Target, a gamma-butyrobetaine hydroxylase-like N-terminal domain-containing protein from Pseudomonadota: MIPENIILSENKKELTLEYGATKSVMSAEFLRVNSPSAEVKGHSPAQKKTVSGKRAVSINSIELVGNYAIKLIFDDGHATGIYTWQYLKELFNGKDKIWKEYITELRKKGLNRD

Starting antibody Fv: VH: QVQLVQSGAEVKKPGSSVKVSCKASGYTFSIYAISWVRQAPGQGLEWMGRIDPKRDTANYAQKFQGRVTITADKSTSTAYMELSSLRSEDTAVYYCARGLIIFNSGGTLGYWGQGTTVTVSS VL: QSVLTQPPSASGTPGQRVTISCSGSSSNIGSKGVNWYQQLPGTAPKLLIYDNNQRLRGVPDRFSGSKSGTSASLAISGLQSEDEADYYCAAWDSRTKTGVFGGGIKLTVL

Predicted starting complex, target first:
């Protein structure tokens, strides 16, 4: 489902996708650490990397990829993640669980958001 | 809520110019194209041109090439359409409209301004 | 002289199905998605259908779109008095790199 509106916050740290009355707000950090790029996701779930140190990251710009996805270009130079409309909806629907699991994984690996 | 609010009605003499504004709100201005469409009294819709605010590039229907200039001011989230060398047949309602999808260059016009009536008479 | 061709008018009675046609060329309807707009008197156009057959949120399902070759159709089933309006087809034209509209069709509900 293509969102009806896309809004990048003034400080570029929040992306809002609007689907009728529903607002999907996701932080740049959340989107960055869940980037679907091969550098983050690998070729299988077992190869997924825990990206740390991204508390301050922002989205510099947004590019359309075909009619099926957007590319998010982050201020840390990461620009290889292609976010399908389906993937963005999956991220939002699971946002709280995904974030909790990410924080737990950081702790287990002795990493942090800074 | 996406809103496009246009400047008020204008009465112009033949040979003059008109500049209509379109103030956008409720979305990230720079990632959506703005198109301009006019409608003469009792007539159909006529596509004039559009602007990509991110690239600051515009393109125009051939009928208006050389007379129309479409611009955008990202700092005020406002698009402009200027039509010069006005004639009586330029009497119309002028609409701005935002694309439904980001960066959609001329496709689907999902959100429309209220229209600006421009009357050209001597 | 519109780039896309529509008949000037159509009519139907409440409860019936009407079909509104639009004709173009390979550089527009033949290769690009067709949009349909409704315009009530004194108002700005309103998008109903995009990409041939996709209804915008809030558009009743009695409105449907289709495309075959360089021709497109808007069908309205269960016709209601509030459907009386002007209807425009539109598409992108890849040769001229412009948006193009049909001439519009006045639908009368009898």
């Amino acid at each position: 489902m293509i969102p009806e509106n896309i809004i990048l916050s003034e400080n570029k740290k929040e992306l809002t996708l609007e689907y009728g009355a529903t607002k999907s707000v996701m932080s740049a950090e959340f989107l960055r650490v869940n980037s679907p790029s091969a550098e983050v996701k690998g070729h299988s779930p077992a190869q997924k990397k825990t990206v740390s140190g991204k508390r301050a990251v922002s989205i510099n710009s947004i590019e359309l990829v075909g009619n099926y996805a957007i590319k998010l270009i982050f201020d840390d130079g990461h620009a290889t993640g292609i976010y399908t409309w389906q993937y963005l909806k999956e991220l939002f629907n699971g946002k709280d669980k995904i974030w909790k699991e990410y924080i737990t994984e950081l702790r287990k690996k002795g990493l942090n958001r800074d | 809520q996406v809103q496009l609010v246009q400047s008020g009605a204008e009465v112009k003499k033949p040979g003059s110019s008109v500049k209509v504004s379109c103030k956008a709100s409720g979305y990230t201005f720079s990632i959506y194209a703005i198109s301009w469409v006019r409608q003469a009294p009792g007539q159909g819709l006529e596509w004039m041109g559009r602007i990509d605010p991110k690239r600051d590039t515009a393109n125009y229907a051939q009928k208006f090439q050389g007379r129309v200039t479409i611009t955008a001011d990202k700092s005020t989230s406002t698009a402009y359409m200027e039509l010069s060398s006005l004639r009586s047949e330029d009497t119309a309602v002028y609409y701005c409209a935002r694309g439904l999808i980001i960066f959609n260059s001329g496709g689907t016009l999902g959100y429309w301004g209220q229209g600006t009536t421009v009357t050209v008479s001597s | 002289q519109s780039v896309l061709t529509q008949p000037p008018s159509a009519s139907g009675t409440p409860g019936q199905r009407v079909t509104i046609s639009c004709s173009g060329s390979s550089s527009n309807i033949g290769s690009k998605g067709v949009n349909w707009y409704q315009q009530l008197p004194g108002t700005a156009p309103k998008l109903l259908i995009y990409d041939n057959n996709q209804r915008l949120r809030g558009v009743p399902d009695r409105f449907s779109g289709s495309k075959s070759g360089t021709s497109a159709s808007l069908a309205i089933s269960g016709l209601q008095s509030e459907d009386e309006a002007d209807y425009y087809c539109a598409a992108w034209d890849s040769r001229t790199k412009t948006g193009v509209f049909g001439g519009g069709i006045k639908l009368t509900v009898l």

The site combines target strand residues E4 to L8 and I62 to L64 with nearby residues such as I2, G20, N67 and W85. It offers both hydrophobic side chains and backbone groups available for hydrogen bonding. Antibody residues carry a VH or VL label and are numbered sequentially along each chain; unlabelled residues belong to the target. All structures and binding effects are computed rather than measured, and may be mistaken.

## Trial 1

What does VH Y32F, in CDR-H1, do to the starting design?

Prediction: VH Y32F scores above the start. The tyrosine's hydrogen bond to the I6 backbone disappears, and phenylalanine only grazes that residue. VH K54 also loses its bond to the I62 backbone, and VH I102 leaves L64. However, VH I101 gains packing against P3, I6 and W85, which may outweigh these losses. This variant becomes the current lead.

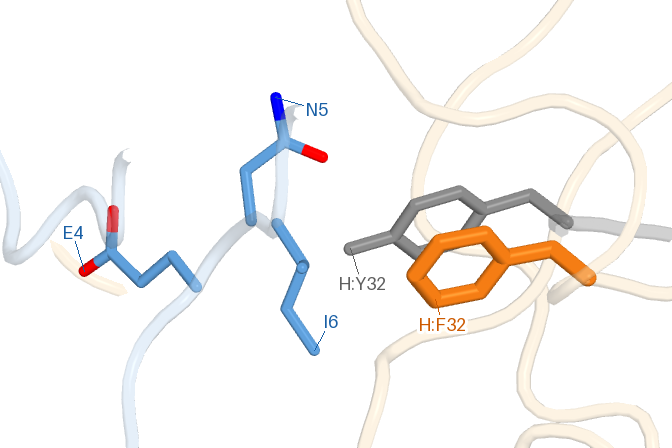
VH Y32F beside target E4, N5 and I6, with the old side chain gray, the new one orange and target residues blue. Throughout, dashed lines are the polar contacts of just the one model drawn; the description keeps to bonds found in a majority of the models.

## Trial 2

How does shortening a CDR-H3 side chain with VH I102V affect the current lead?

Prediction: VH I102V is predicted to bind far worse. Isoleucine rests on I2, whereas valine meets I6, L64 and W85 in a shifted pose. VH I31 loses I62, and VH I101 loses P3 and I6, so the new packing seems to come at its neighbours' expense. The mutation is dropped.

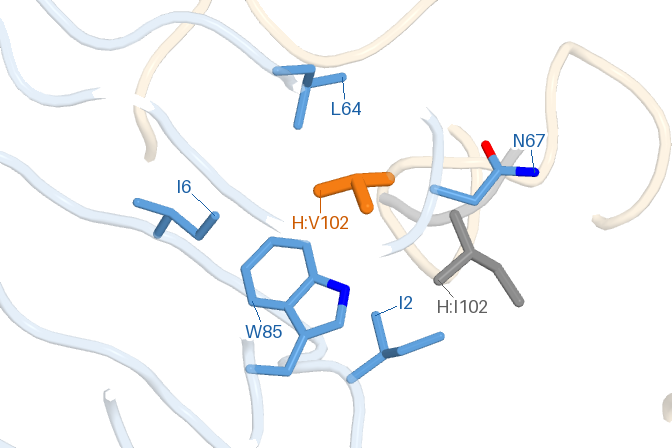
VH I102V with target I2, I6, L64, N67 and W85.

## Trial 3

What happens when VH Y27N, VH T28E and VH R98W are combined?

Prediction: The trio scores far below the current lead and is set aside. Beforehand, VH Y27 brushes N5 to I7, VH T28 hydrogen-bonds to the I6 and L8 backbone, and VH R98 bonds to N5. The variant cannot be placed reliably, so its contacts offer no explanation.

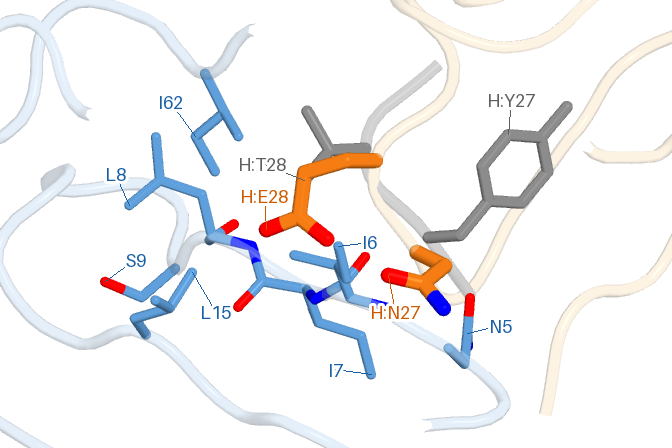
VH T28E and VH Y27N, laid onto the earlier design's pose, near target N5 to S9 and I62.

## Trial 4

How do VH T28V, VH F103P and VL R57Y fare together?

Prediction: They make a far better predicted binder. VH V28 keeps the backbone-to-backbone bond with I6 and trades threonine's bond to L8 for packing against I6, I7, L8 and I62. A methyl in place of a hydroxyl plausibly suits this hydrophobic patch.

In CDR-H3, VH P103 reaches I2, where phenylalanine has no lasting contact. In CDR-L2, VL Y57 gives up arginine's salt bridge with E4 but covers A21 as well as G20. VH S30 also gains a bond to the I62 backbone. No single mutation can take the credit, and all three enter the current lead.

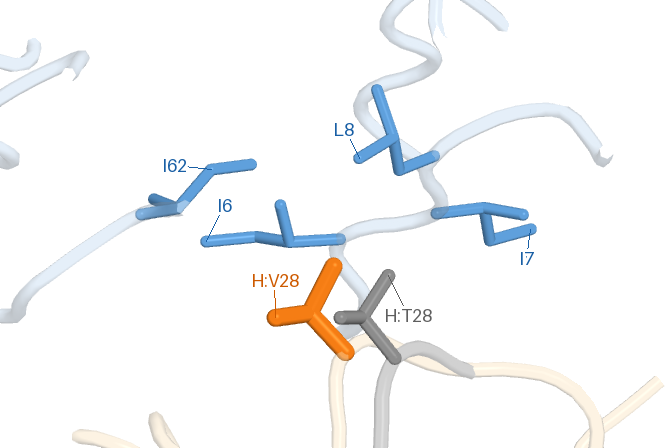
VH T28V with target I6, I7, L8 and I62.

## Trial 5

What follows from pairing VH K54N with VH G99E?

Prediction: The pair is predicted to bind better. In CDR-H2, lysine lies against E63; the shorter asparagine also touches L64 and hydrogen-bonds to its backbone. VH position 99 makes no stable target contact before or after, though the nearby VH I102 backbone gains a bond to N67. The new bonds may explain the gain, but an indirect effect of VH G99E remains possible. Both mutations are carried forward.

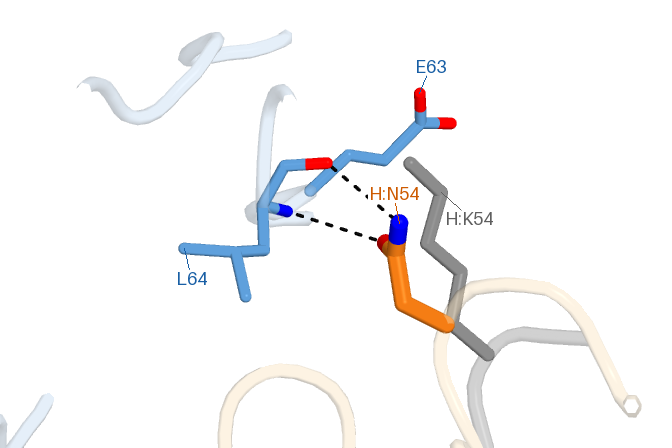
VH K54N beside target E63 and L64.

## Trial 6

Where does a variant with VH Y27L and VH N54Y rank?

Prediction: It scores far below the current lead. VH position 27 only skims N5 and I6 with either side chain. VH Y54 hydrogen-bonds to E63 but lacks asparagine's packing and backbone bond at L64, perhaps a poor exchange. Losing the VH Y27 ring could also unsettle CDR-H1. Neither mutation is kept.

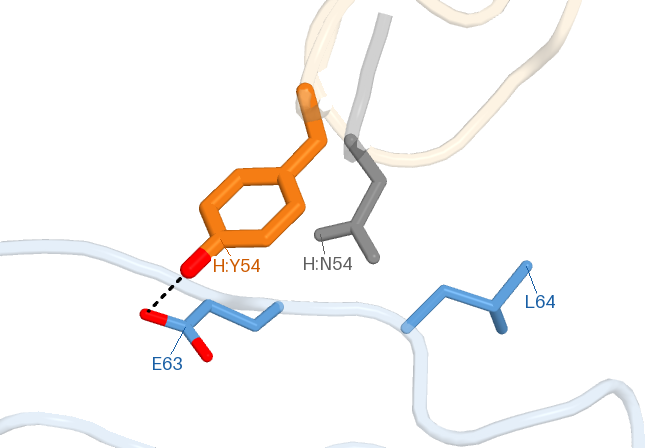
VH N54Y beside target E63 and L64.

## Trial 7

What is the effect of VH Y27N with VH I101F?

Prediction: This pair gives a much poorer predicted binder and is discarded. VH N27 goes from light contact to packing on L8 and bonding to the S9 backbone, while VH V28 loses L8. VH I101 spans I2, L64, N67 and W85; phenylalanine keeps only I2 of these, adding I6 and a backbone bond with E4. The VH I102 bond to N67 also goes. The new contacts apparently fail to replace the old.

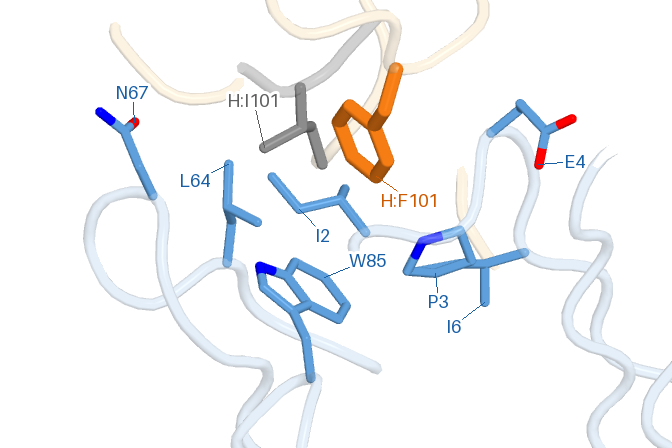
VH I101F among target I2, E4, I6, L64, N67 and W85.

## Trial 8

How does the current lead respond to VH N54V, VH L100K and VH I101Q?

Prediction: The variant is predicted to bind far worse. VH K100 turns a glancing contact with E4 into a salt bridge, but VH Q101 also lies against E4, leaving isoleucine's largely hydrophobic patch. VH V54 touches L64 without the backbone bond. Although VH I102 picks up L64 and W85, neither that nor the salt bridge seems to compensate. The current lead stands.

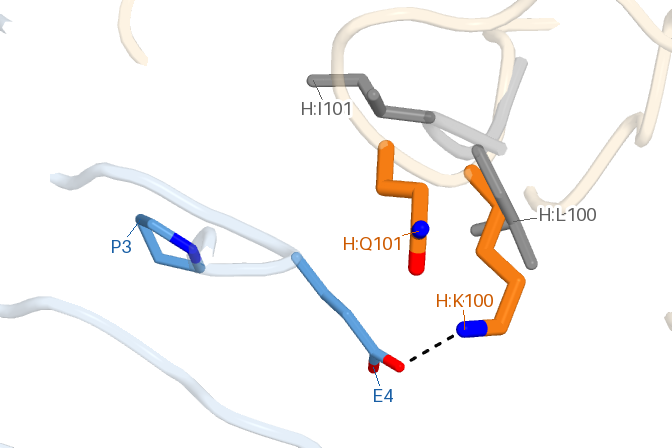
VH I101Q and VH L100K near target P3 and E4, with the old binder laid onto the new pose.

## Trial 9

What do VH G26V and the framework mutation VL Y50K change?

Prediction: Together they score about level with the current lead. VH V26 exchanges glycine's backbone bond to N5 for packing on I7, and VL K50 forms a salt bridge with E4, which tyrosine hardly reaches. Elsewhere, VH Y111 bonds to N5 and VH V28 loses L8. Gains and losses may cancel, and neither mutation is adopted.

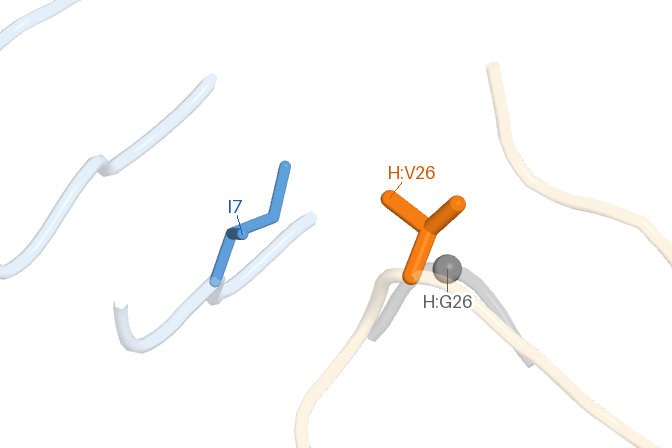
VH G26V next to target I7.

## Trial 10

What does VH F32V do on its own?

Prediction: VH F32V makes a far poorer predicted binder. Phenylalanine sits against N5 and I6 in the current lead, while valine holds no consistent contact. VH I101 gains I6 but loses L64 and N67, and the VH I102 bond to N67 breaks. The ring may therefore help position CDR-H3 as well as touch the target. VH F32 stays.

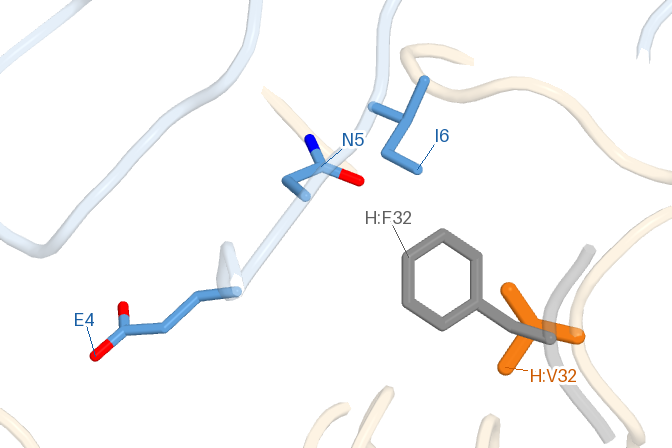
VH F32V beside target E4, N5 and I6.

## Trial 11

How do VH V28T, VH N54R and VL Y57R compare with the current lead?

Prediction: The combination scores below it and is not kept. VH T28 replaces valine's hydrophobic packing with hydrogen bonds to the I6 and L8 backbone. VH R54 retains E63 but loses L64. VL R57 still covers G20 and A21, adding a bond to the G20 backbone and a salt bridge with E18. These polar gains appear worth less than the contacts surrendered.

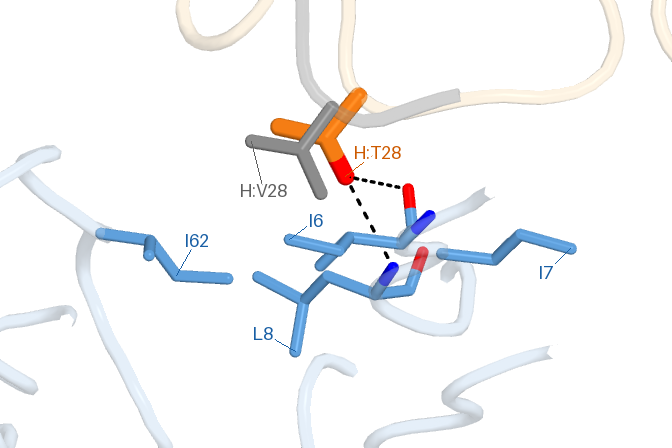
VH V28T with target I6, I7, L8 and I62.

## Trial 12

What results from VH Y27N, VH I31Y and VL Y57R?

Prediction: This set is predicted to bind much worse, so the current lead remains. There, VH I31 nestles among I6, I62 and L64, VH Y27 lightly meets N5 and I6, and VL Y57 covers G20 and A21. Tyrosine might crowd the space at VH position 31, but without a dependable pose for the variant, that is conjecture.

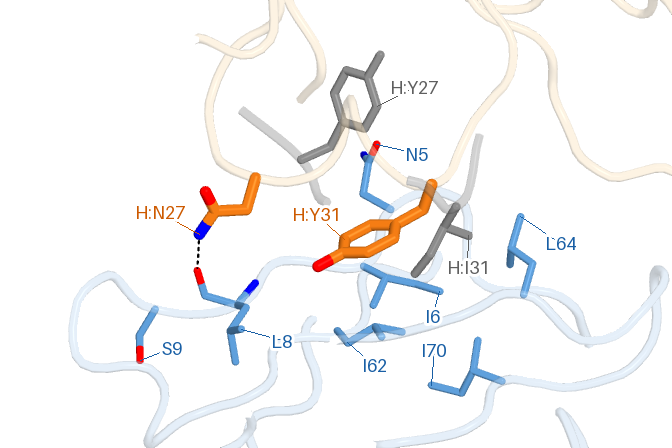
VH I31Y and VH Y27N near target N5, I6, L8, I62 and L64.

## Trial 13

What happens with VL Y57H alone?

Prediction: VL Y57H leaves predicted binding about the same. Histidine lies against G20 and A21 just as tyrosine does, and VH F32 adds contact with E4. Either flat ring seems to suit these small loop residues. The current lead keeps tyrosine.

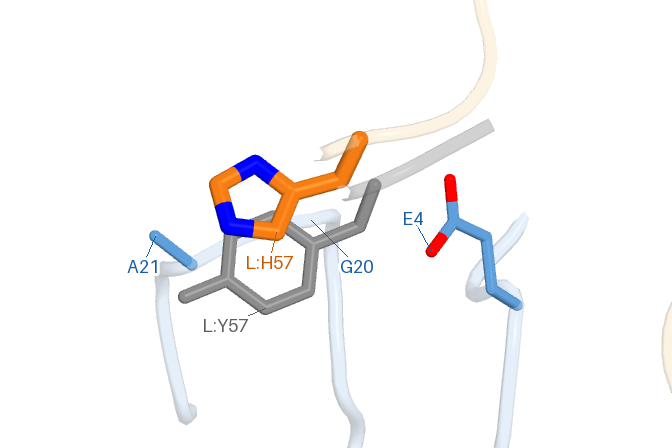
VL Y57H with target E4, G20 and A21.

## Trial 14

How does CDR-H3 fare with VH I101A and VH P103L?

Prediction: The variant scores far below the current lead. Leucine preserves proline's contact with I2, but alanine holds none of isoleucine's partners. VH I102 gains W85 and loses its bond to N67. Trimming VH I101 is the likelier cause, though it is not isolated. Both mutations are dropped.

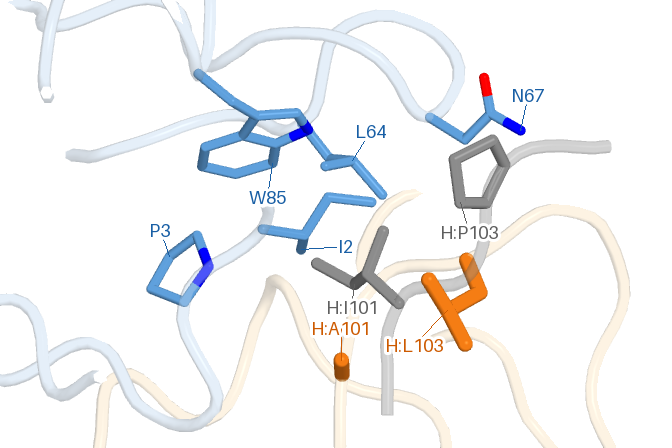
VH I101A and VH P103L among target I2, P3, L64, N67 and W85.

## Trial 15

What comes of combining VH R55L with VH I101F?

Prediction: The result is a far poorer predicted binder and is not retained. VH R55L removes only a faint contact with G66. VH F101 keeps I2, L64 and W85 but loses N67, and the bonds from VH I102 to N67 and VH S30 to I62 disappear. The bulkier ring may disturb the surrounding fit, although VH R55L could contribute.

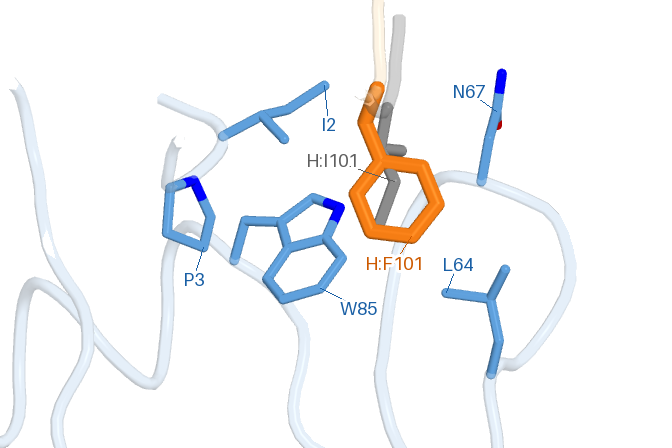
VH I101F among target I2, P3, L64, N67 and W85.

## The resulting design

The best design is that of trial 5, which scores far above the start. It carries VH T28V, VH Y32F, VH K54N, VH G99E, VH F103P and VL R57Y, and its interface is modelled with confidence.

Final sequence: VH: QVQLVQSGAEVKKPGSSVKVSCKASGYVFSIFAISWVRQAPGQGLEWMGRIDPNRDTANYAQKFQGRVTITADKSTSTAYMELSSLRSEDTAVYYCARELIIPNSGGTLGYWGQGTTVTVSS VL: QSVLTQPPSASGTPGQRVTISCSGSSSNIGSKGVNWYQQLPGTAPKLLIYDNNQRLYGVPDRFSGSKSGTSASLAISGLQSEDEADYYCAAWDSRTKTGVFGGGIKLTVL

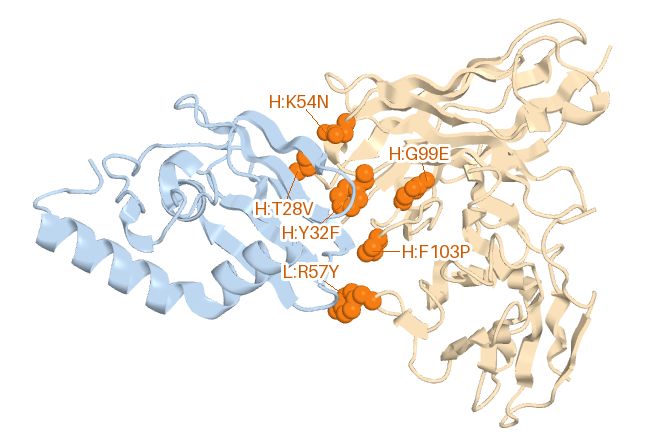
The whole final complex, with the target pale blue, the binder pale orange and side chains that differ from the start as orange spheres.

## What this target wants

The predictions favor compact hydrophobic side chains framed by backbone hydrogen bonds. In CDR-H1, that means VH V28 and VH I31 against the patch around I6 and I62, with phenylalanine at VH position 32. In CDR-H3, it means VH I101 spanning I2, L64, N67 and W85, isoleucine over valine at VH position 102, and VH P103 on I2.

A short polar side chain, VH N54, suits the L64 backbone, while VH G26, VH S30 and VH R98 supply further hydrogen bonds. Tyrosine or histidine serves at VL position 57.

The predictions disfavor shrinking VH F32 or VH I102 to valine, and added salt bridges bring no net gain in the combinations tried. Every variant replacing VH I101 or VH Y27 scores far lower, so both are best preserved, although neither is ever mutated alone.